A binder for this site on the UPF0236 family protein of Acetivibrio must fit a surface crowded with charge. Helices present a run of carboxylates and a patch containing histidine and phenylalanine, while nearby strands mix basic and acidic side chains. Covering such groups strips away water, a cost the binder must repay with suitable partners.

Target sequence: MYNSIQHFIEFGTKKIEKRIREFIQEKKDLADLVLGLQEELNALGRDITAEILEDMDDYLRNSTSRKTHWEIVRKDRTEILTSFGPVSFERTYFI

Starting nanobody: DVQLVESGGGLVQPGGSLRLSCAASESIFRHNIMAWYRQGPGEQRELVAVIKQTGSTDYADSVKGRFTISRDNAKNMVYLLMSNLRPEDTAVYYCNRLKYGPWGQGTQVTVSS

In silico complex, binder last:
């Protein structure tokens, strides 16, 4: 199970349920509900994207380091813009 | 083969405070959402708090407002500051990445008068 999915199961679902209760019971407007739902779904998308990119980096790091004379030169935090918002992840560079 | 080392537990009176520490290997710590779990006597292990690599946190309702999770990415350390402890907080506390083993030995916290 991916960490991002487990985090959403444990916390994201509860945040969504809270927003639904606020809309129904506290008469919050529809825009508050929709924006709140979008915020939680975007957070999930960002978390999944970062996890997958870092898993791919780990795969390449281990494969390349084991099979060649390449050495890990540095690790950098990289940010990309997505429809979910900015996604930050670590990349490994080789020489 | 020890990738996680929890420490800082002990016996404390109700209302007291403790700070737990977790040393994790880079392979466990790197890129991961780190978490504290606890397991009380005869209970299943339950999630207490999480912290993303960015510093963003979430807490179980039972500890919100009393516990604070933090991390030091440079040292691969995770901490849990526990305040206003109650007898029901008595458990073995475990550090890990979210929901995947292996597990360390944990650190015992006992809250009793």
């Amino acid at each position: 199970m991916y960490n991002s999915i487990q985090h959403f199961i444990e916390f994201g679902t509860k945040k969504i349920e809270k927003r639904i209760r606020e809309f129904i019971q506290e008469k919050k407007d529809l825009a508050d509900l929709v924006l709140g739902l979008q915020e939680e779904l975007n957070a999930l998308g960002r978390d999944i994207t970062a996890e997958i990119l870092e898993d791919m980096d780990d795969y390449l790091r281990n494969s390349t380091s084991r099979k060649t004379h390449w050495e890990i030169v540095r690790k950098d935090r990289t940010e990309i813009l997505t429809s979910f918002g900015p996604v930050s992840f670590e990349r490994t560079y080789f020489i | 083969d020890v990738q996680l080392v929890e420490s800082g537990g002990g016996l404390v009176q109700p209302g007291g405070s403790l700070r737990l520490s977790c040393a994790a290997s880079e392979s466990i710590f790197r890129h991961n959402i780190m978490a504290w779990y606890r397991q009380g006597p005869g209970e299943q292990r339950e999630l207490v708090a999480v912290i993303k690599q960015t510093g963003s946190t979430d807490y179980a309702d039972s500890v919100k407002g009393r516990f604070t999770i933090s991390r030091d990415n440079a040292k691969n350390m995770v901490y849990l500051l526990m305040s206003n402890l109650r007898p029901e907080d008595t458990a073995v506390y475990y550090c890990n990445r979210l929901k995947y083993g292996p597990w360390g030995q944990g650190t015992q916290v006992t809250v009793s008068s």

Each chain is numbered sequentially, without an antibody numbering scheme. All structures and binding outcomes here are computed predictions rather than measurements.

In the starting model, the binder's CDR1 loop faces the target's Glu54, Asp57, Asp58 and Glu90. CDR2 meets the target's His7, Phe11, Lys15 and Asp47, and CDR3 rests on its Asn3 and His7. Mutations always refer to the binder, and each mutant is made from the best design so far.

## Mutant 1

According to the prediction, Asp58→Tyr + Tyr59→Arg binds worse than the starting design. The binder's Asp58, in CDR2, hydrogen-bonds to the target's His7, rests against Phe11 and pairs with Lys15, while its Tyr59 only grazes Phe11. The mutant cannot be placed reliably, but losing those polar interactions is a plausible cost.

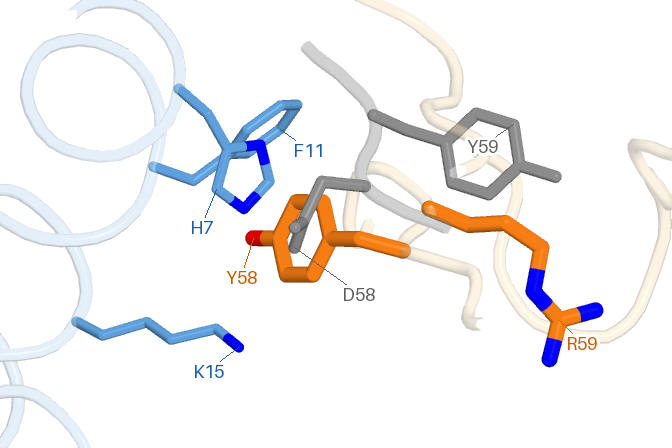
Asp58→Tyr + Tyr59→Arg near the target's His7, Phe11 and Lys15, with old side chains gray, new ones orange and target residues blue. Throughout, dashed lines are the polar contacts of just the one model drawn; only those that persist from model to model count as bonds in the text.

## Mutant 2

Ser56→Thr + Lys99→Thr brings no predicted change in binding. Position 56 makes no lasting contact in either form. In CDR3, Thr99 lies against the target's first three residues and hydrogen-bonds to Asn3, but the binder's Leu98 loses its packing there, so the changes may cancel.

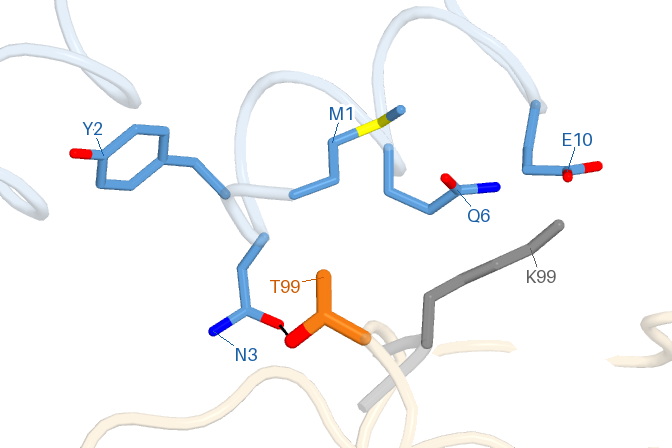
Lys99→Thr beside the target's Met1, Tyr2 and Asn3.

## Mutant 3

With Arg30→Asn + Ile33→Val + Lys99→Phe + Tyr100→His, the binder is expected to bind less tightly. Arg30 forms salt bridges with the target's Asp57, Asp58 and Glu90, which neutral asparagine cannot do, and valine shortens the side chain facing its Asn3 and His7. With four mutations and an uncertain pose, the cause is unresolved.

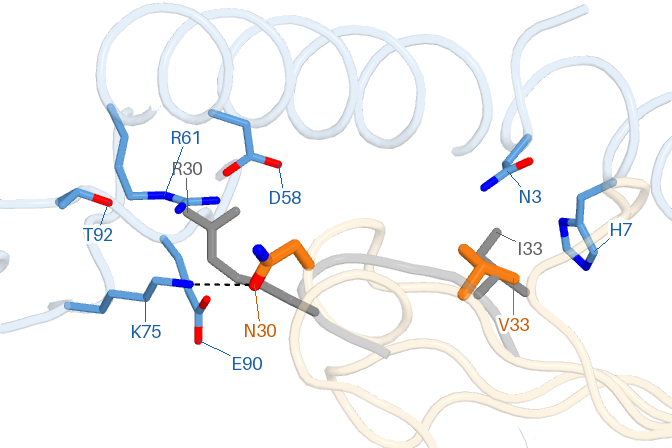
Arg30→Asn and Ile33→Val with the target's Asn3, His7, Asp58 and Glu90.

## Mutant 4

For Arg30→Lys + Leu98→Ser, the modelled interface binds about as well as before. Lysine preserves the charge facing the target's carboxylates, whereas serine removes a hydrophobic group from its Asn3 and His7. No dependable pose shows how this is tolerated.

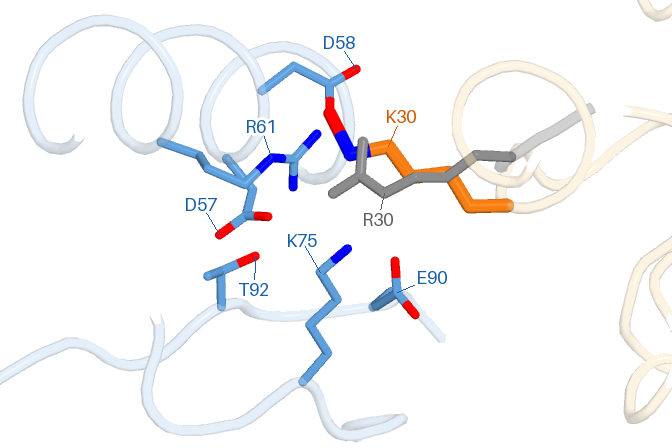
Arg30→Lys near the target's Asp57, Asp58 and Glu90.

## Mutant 5

Predicted binding strength for His31→Phe + Ile33→Leu + Leu98→Ile + Tyr100→Leu seems level with the starting design. The exchanges at 33 and 98 are conservative, but phenylalanine cannot reproduce His31's hydrogen bonds to the target's Glu54 and Glu90. Those bonds may contribute little, although the new contacts are unknown.

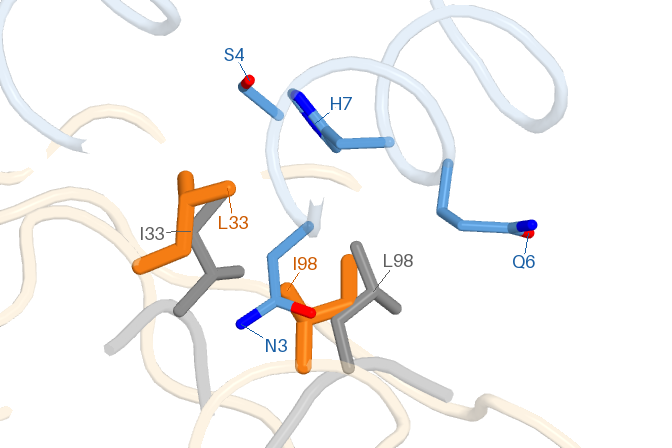
Leu98→Ile and Ile33→Leu beside the target's Asn3 and His7.

## Mutant 6

The prediction has Tyr59→Trp + Tyr100→Arg binding about the same as the starting design. Neither tyrosine has much contact with the target, which may explain the indifference, though the mutant's placement is unclear.

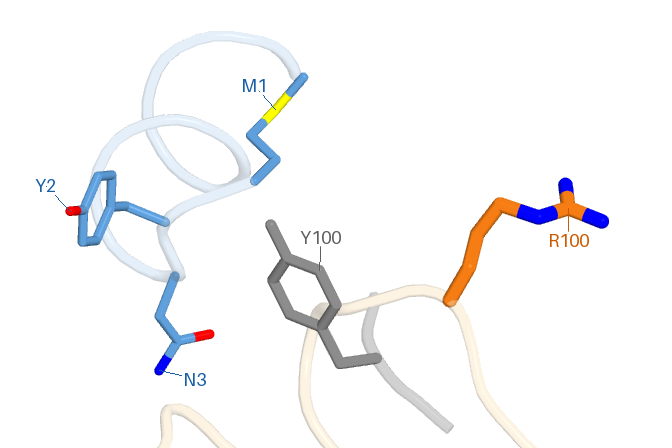
Tyr100→Arg with the target's Met1, Tyr2 and Asn3.

## Mutant 7

Asp58→Ile + Tyr100→Leu gives a weaker predicted binder. Isoleucine can neither hydrogen-bond to the target's His7 nor pair with Lys15. No trustworthy pose emerges, but Leu100 also appears in the neutral mutant 5, so suspicion falls on position 58.

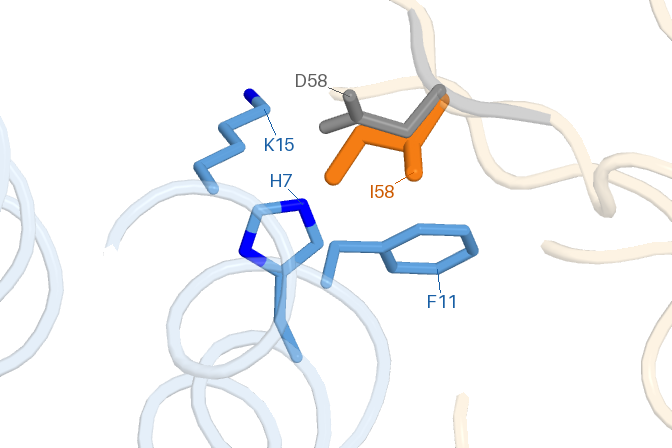
Asp58→Ile, overlaid on the earlier design's pose, with the target's His7, Phe11 and Lys15.

## Mutant 8

With His31→Tyr + Asp58→Thr, binding is expected to be less tight. Both original residues hydrogen-bond to the target, and the mutant's geometry is unsettled. Threonine is polar, but its branched side chain may be too short to bridge the target's His7 and Lys15.

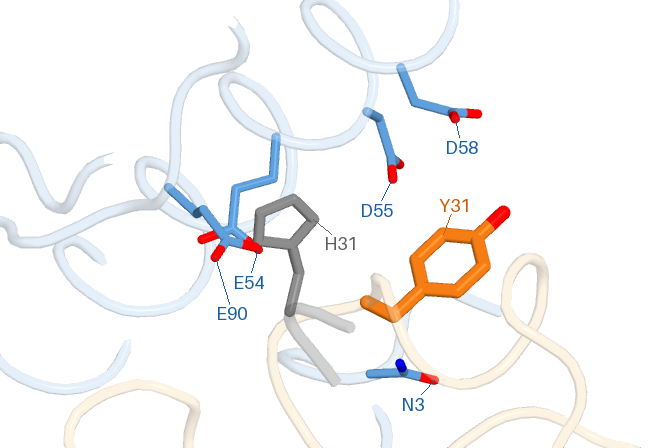
His31→Tyr near the target's Glu54, Asp55, Asp58 and Glu90.

## Mutant 9

For His31→Arg + Ile33→Met + Leu98→Tyr + Lys99→Gln, the modelled interface binds far better. Arg31 exchanges histidine's hydrogen bonds for salt bridges with the target's Glu54, Asp55 and Asp58, its broad cationic head suiting clustered carboxylates. Met33 spans the target's His7 and Asp47.

Tyr98 keeps leucine's packing on the target's Asn3 and His7 and adds hydrogen bonds to Glu10 and, through backbone, to Asn3. Gln99 also settles against Asn3, while the framework's Leu47 leaves Glu10. The gain cannot be assigned to one mutation, and all four are carried forward.

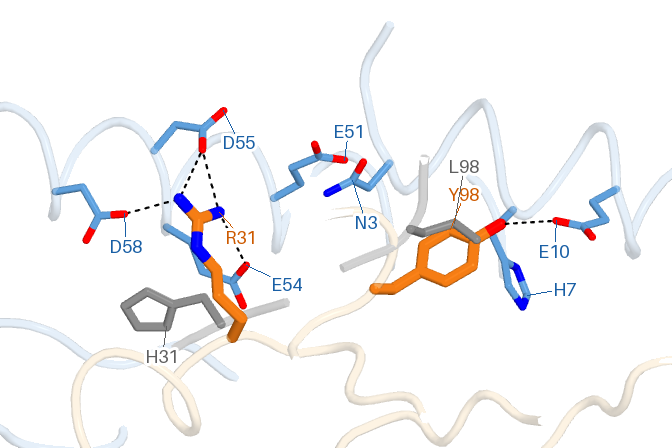
Leu98→Tyr and His31→Arg with the target's Asn3, His7, Glu10, Glu54, Asp55 and Asp58.

## Mutant 10

Predicted binding strength for Arg30→Tyr + Lys52→Arg + Asp58→Glu + Arg97→Gly is far below that of the best design so far. Tyr30 still touches the target's Glu90 but forfeits arginine's salt bridges. Glu58 keeps the pairing with the target's Lys15 yet loses the hydrogen bond to His7, and the binder's Tyr98 releases Glu10. New hydrogen bonds, from Arg52 to the target's His7 and from the Gly97 backbone to its Asn3, apparently do not compensate.

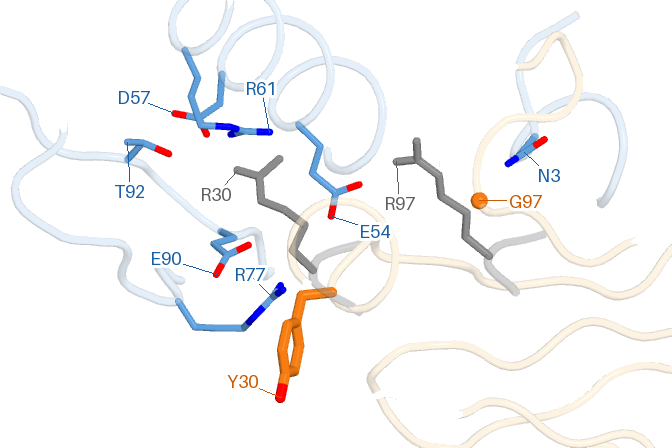
Arg30→Tyr and Arg97→Gly with the target's Asn3, Asp57, Arg77 and Glu90.

## Mutant 11

According to the prediction, Gln53→His + Thr54→Ser binds better than the best design so far, and both CDR2 mutations are kept. Histidine, like glutamine, packs against and hydrogen-bonds to the target's Arg77, and position 54 has no stable partner. The benefit may be indirect, since the binder's Arg30 gains hydrogen bonds to the target's Thr92 and Glu90 backbone.

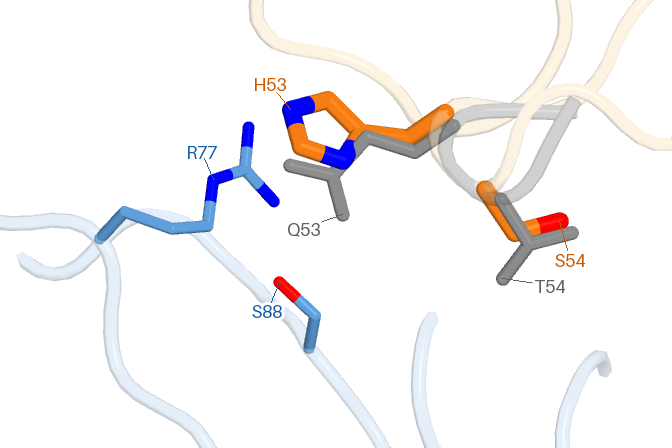
Gln53→His + Thr54→Ser near the target's Arg77 and Ser88.

## Mutant 12

Arg31→Lys + Tyr98→Leu yields a poorer binder in the model. Lysine retains salt bridges to the target's Asp55 and Asp58 but not Glu54. Leucine gives up the target's Gln6 and, lacking a hydroxyl, the hydrogen bond to Glu10. Either loss could be responsible.

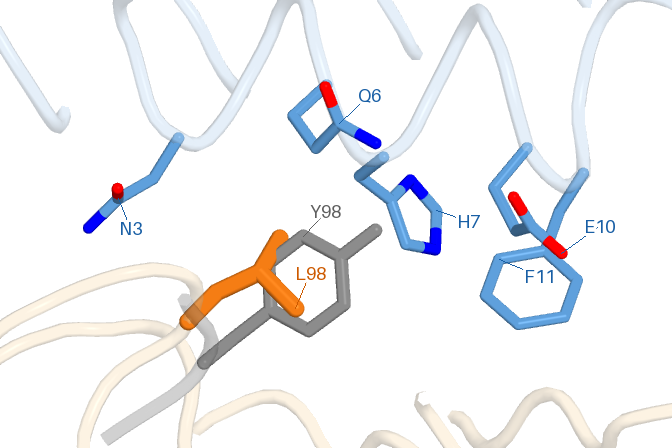
Tyr98→Leu beside the target's Asn3, Gln6, His7 and Glu10.

## Mutant 13

With His53→Trp + Asp58→Val, the binder is expected to bind far less tightly, and its position on the target becomes uncertain. Valine offers the target's His7 and Lys15 no polar partner, and tryptophan may be too bulky beside its Arg77.

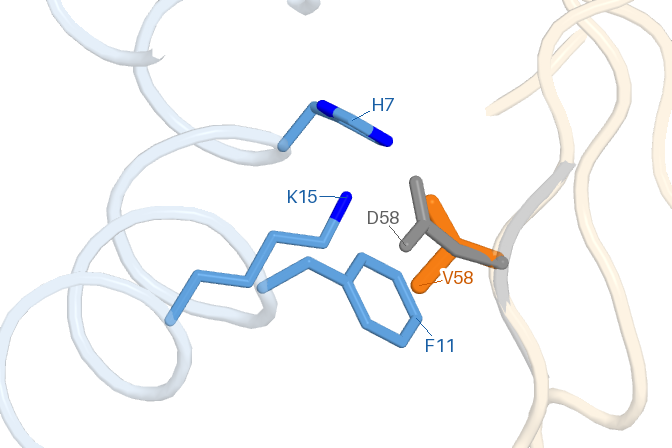
Asp58→Val, superposed on the earlier design's pose, with the target's His7, Phe11 and Lys15.

## Mutant 14

For Thr57→Pro + Asp58→Asn, the computed interface binds better, and this becomes the best design so far. Asparagine keeps aspartate's shape, hydrogen-bonds to the target's His7 and Lys15, and still rests on Phe11. Geometry therefore appears to matter more here than charge. Pro57 has no persistent contact but could contribute by stiffening CDR2.

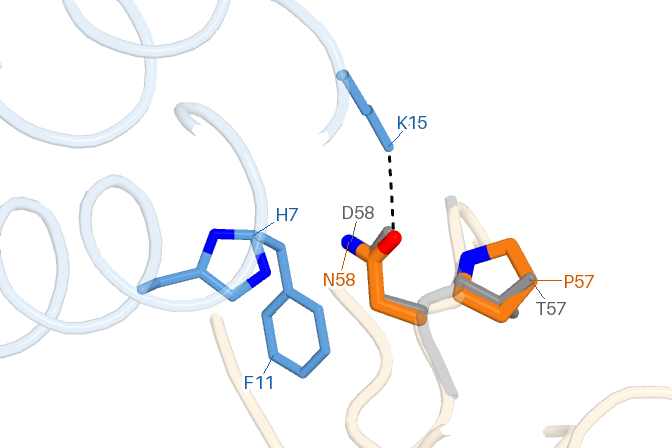
Asp58→Asn and Thr57→Pro near the target's His7, Phe11 and Lys15.

## Mutant 15

Binding strength for Asn32→Arg + His53→Asp is predicted to be much lower, although both residues form salt bridges. Arg32 reaches the target's Asp55 and Asp58, already served by the binder's Arg31, and loses a backbone hydrogen bond to Glu54. Asp53 pairs with the target's Arg77 but approaches its like-charged Glu54. The binder's Arg30 also loses backbone-mediated bonds to the target's Arg77 and Glu90, suggesting that CDR1 is disturbed.

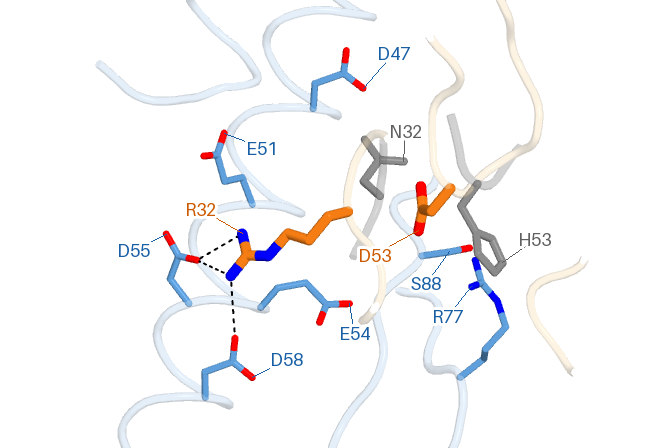
Asn32→Arg + His53→Asp among the target's Glu54, Asp55, Asp58 and Arg77.

## Mutant 16

The prediction has Val50→Phe + His53→Tyr binding far worse than the best design so far. The binder's Val50 fits against the target's His7 and Phe11, and its His53 against Arg77. Larger rings may crowd both sites, though no reliable pose confirms this.

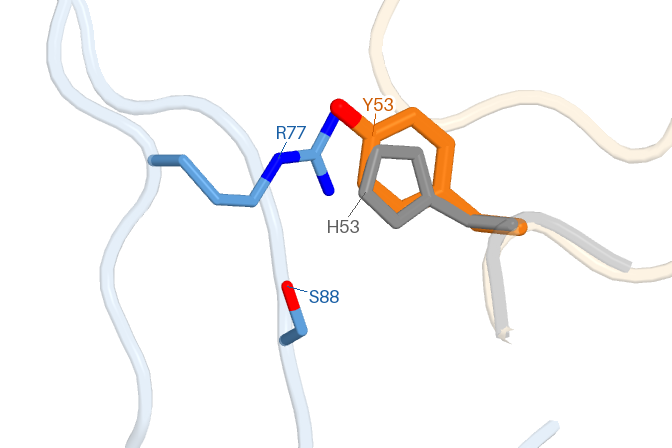
His53→Tyr, laid onto the earlier design's pose, with the target's Arg77 and Ser88.

## Mutant 17

Arg31→His + Tyr98→Leu makes a worse predicted binder. Histidine replaces arginine's salt bridges with a hydrogen bond to the target's Asp58, and leucine again misses its Gln6 and Glu10. Reverting both positions suggests that at least one contributes to the gain in mutant 9.

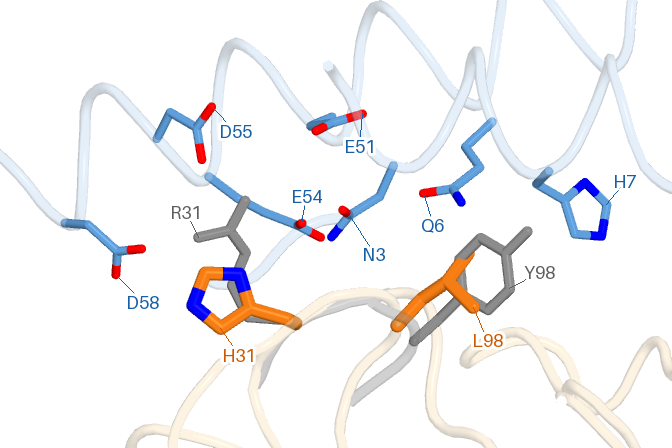
Tyr98→Leu and Arg31→His with the target's Gln6, His7, Glu54 and Asp58.

## What the target asks of a binder

The best design overall is mutant 14, which also carries the mutations of mutants 9 and 11. It is predicted to bind far better than the start, through a confidently modelled interface.

Final sequence: DVQLVESGGGLVQPGGSLRLSCAASESIFRRNMMAWYRQGPGEQRELVAVIKHSGSPNYADSVKGRFTISRDNAKNMVYLLMSNLRPEDTAVYYCNRYQYGPWGQGTQVTVSS

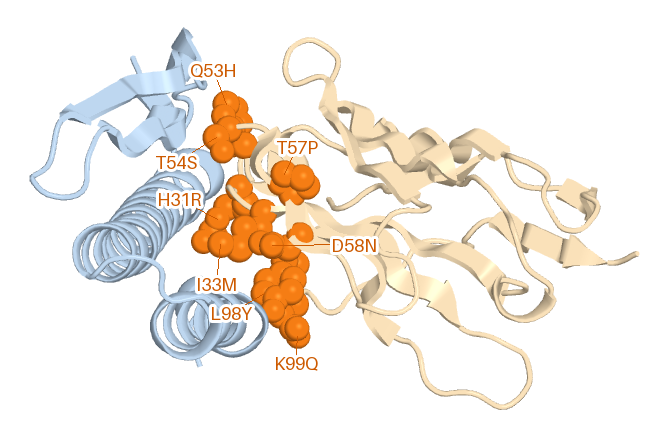
The final complex, with the target pale blue, the binder pale orange and side chains that differ from the start as orange spheres.

The predictions favor long cationic side chains at binder positions 30 and 31, ideally arginine, facing the target's Glu54, Asp55, Asp57, Asp58 and Glu90. Around the target's His7 and Phe11, they favor packing by Met33 and a compact Val50, with a short hydrogen-bonding asparagine or aspartate at 58. Tyrosine at 98 combines packing with a bond to the target's Glu10, and histidine at 53 suits its Arg77. Salt bridges from the binder's Glu26, Lys52 and Asp61 to the target's Lys75, Asp47 and Lys14 complete the interface.

The predictions disfavor neutral residues at 30, hydrophobic, branched or longer ones at 58, larger rings at 50 and 53, and added charges at 32 and 53. Because every mutant combines mutations, these position-by-position preferences remain inferences.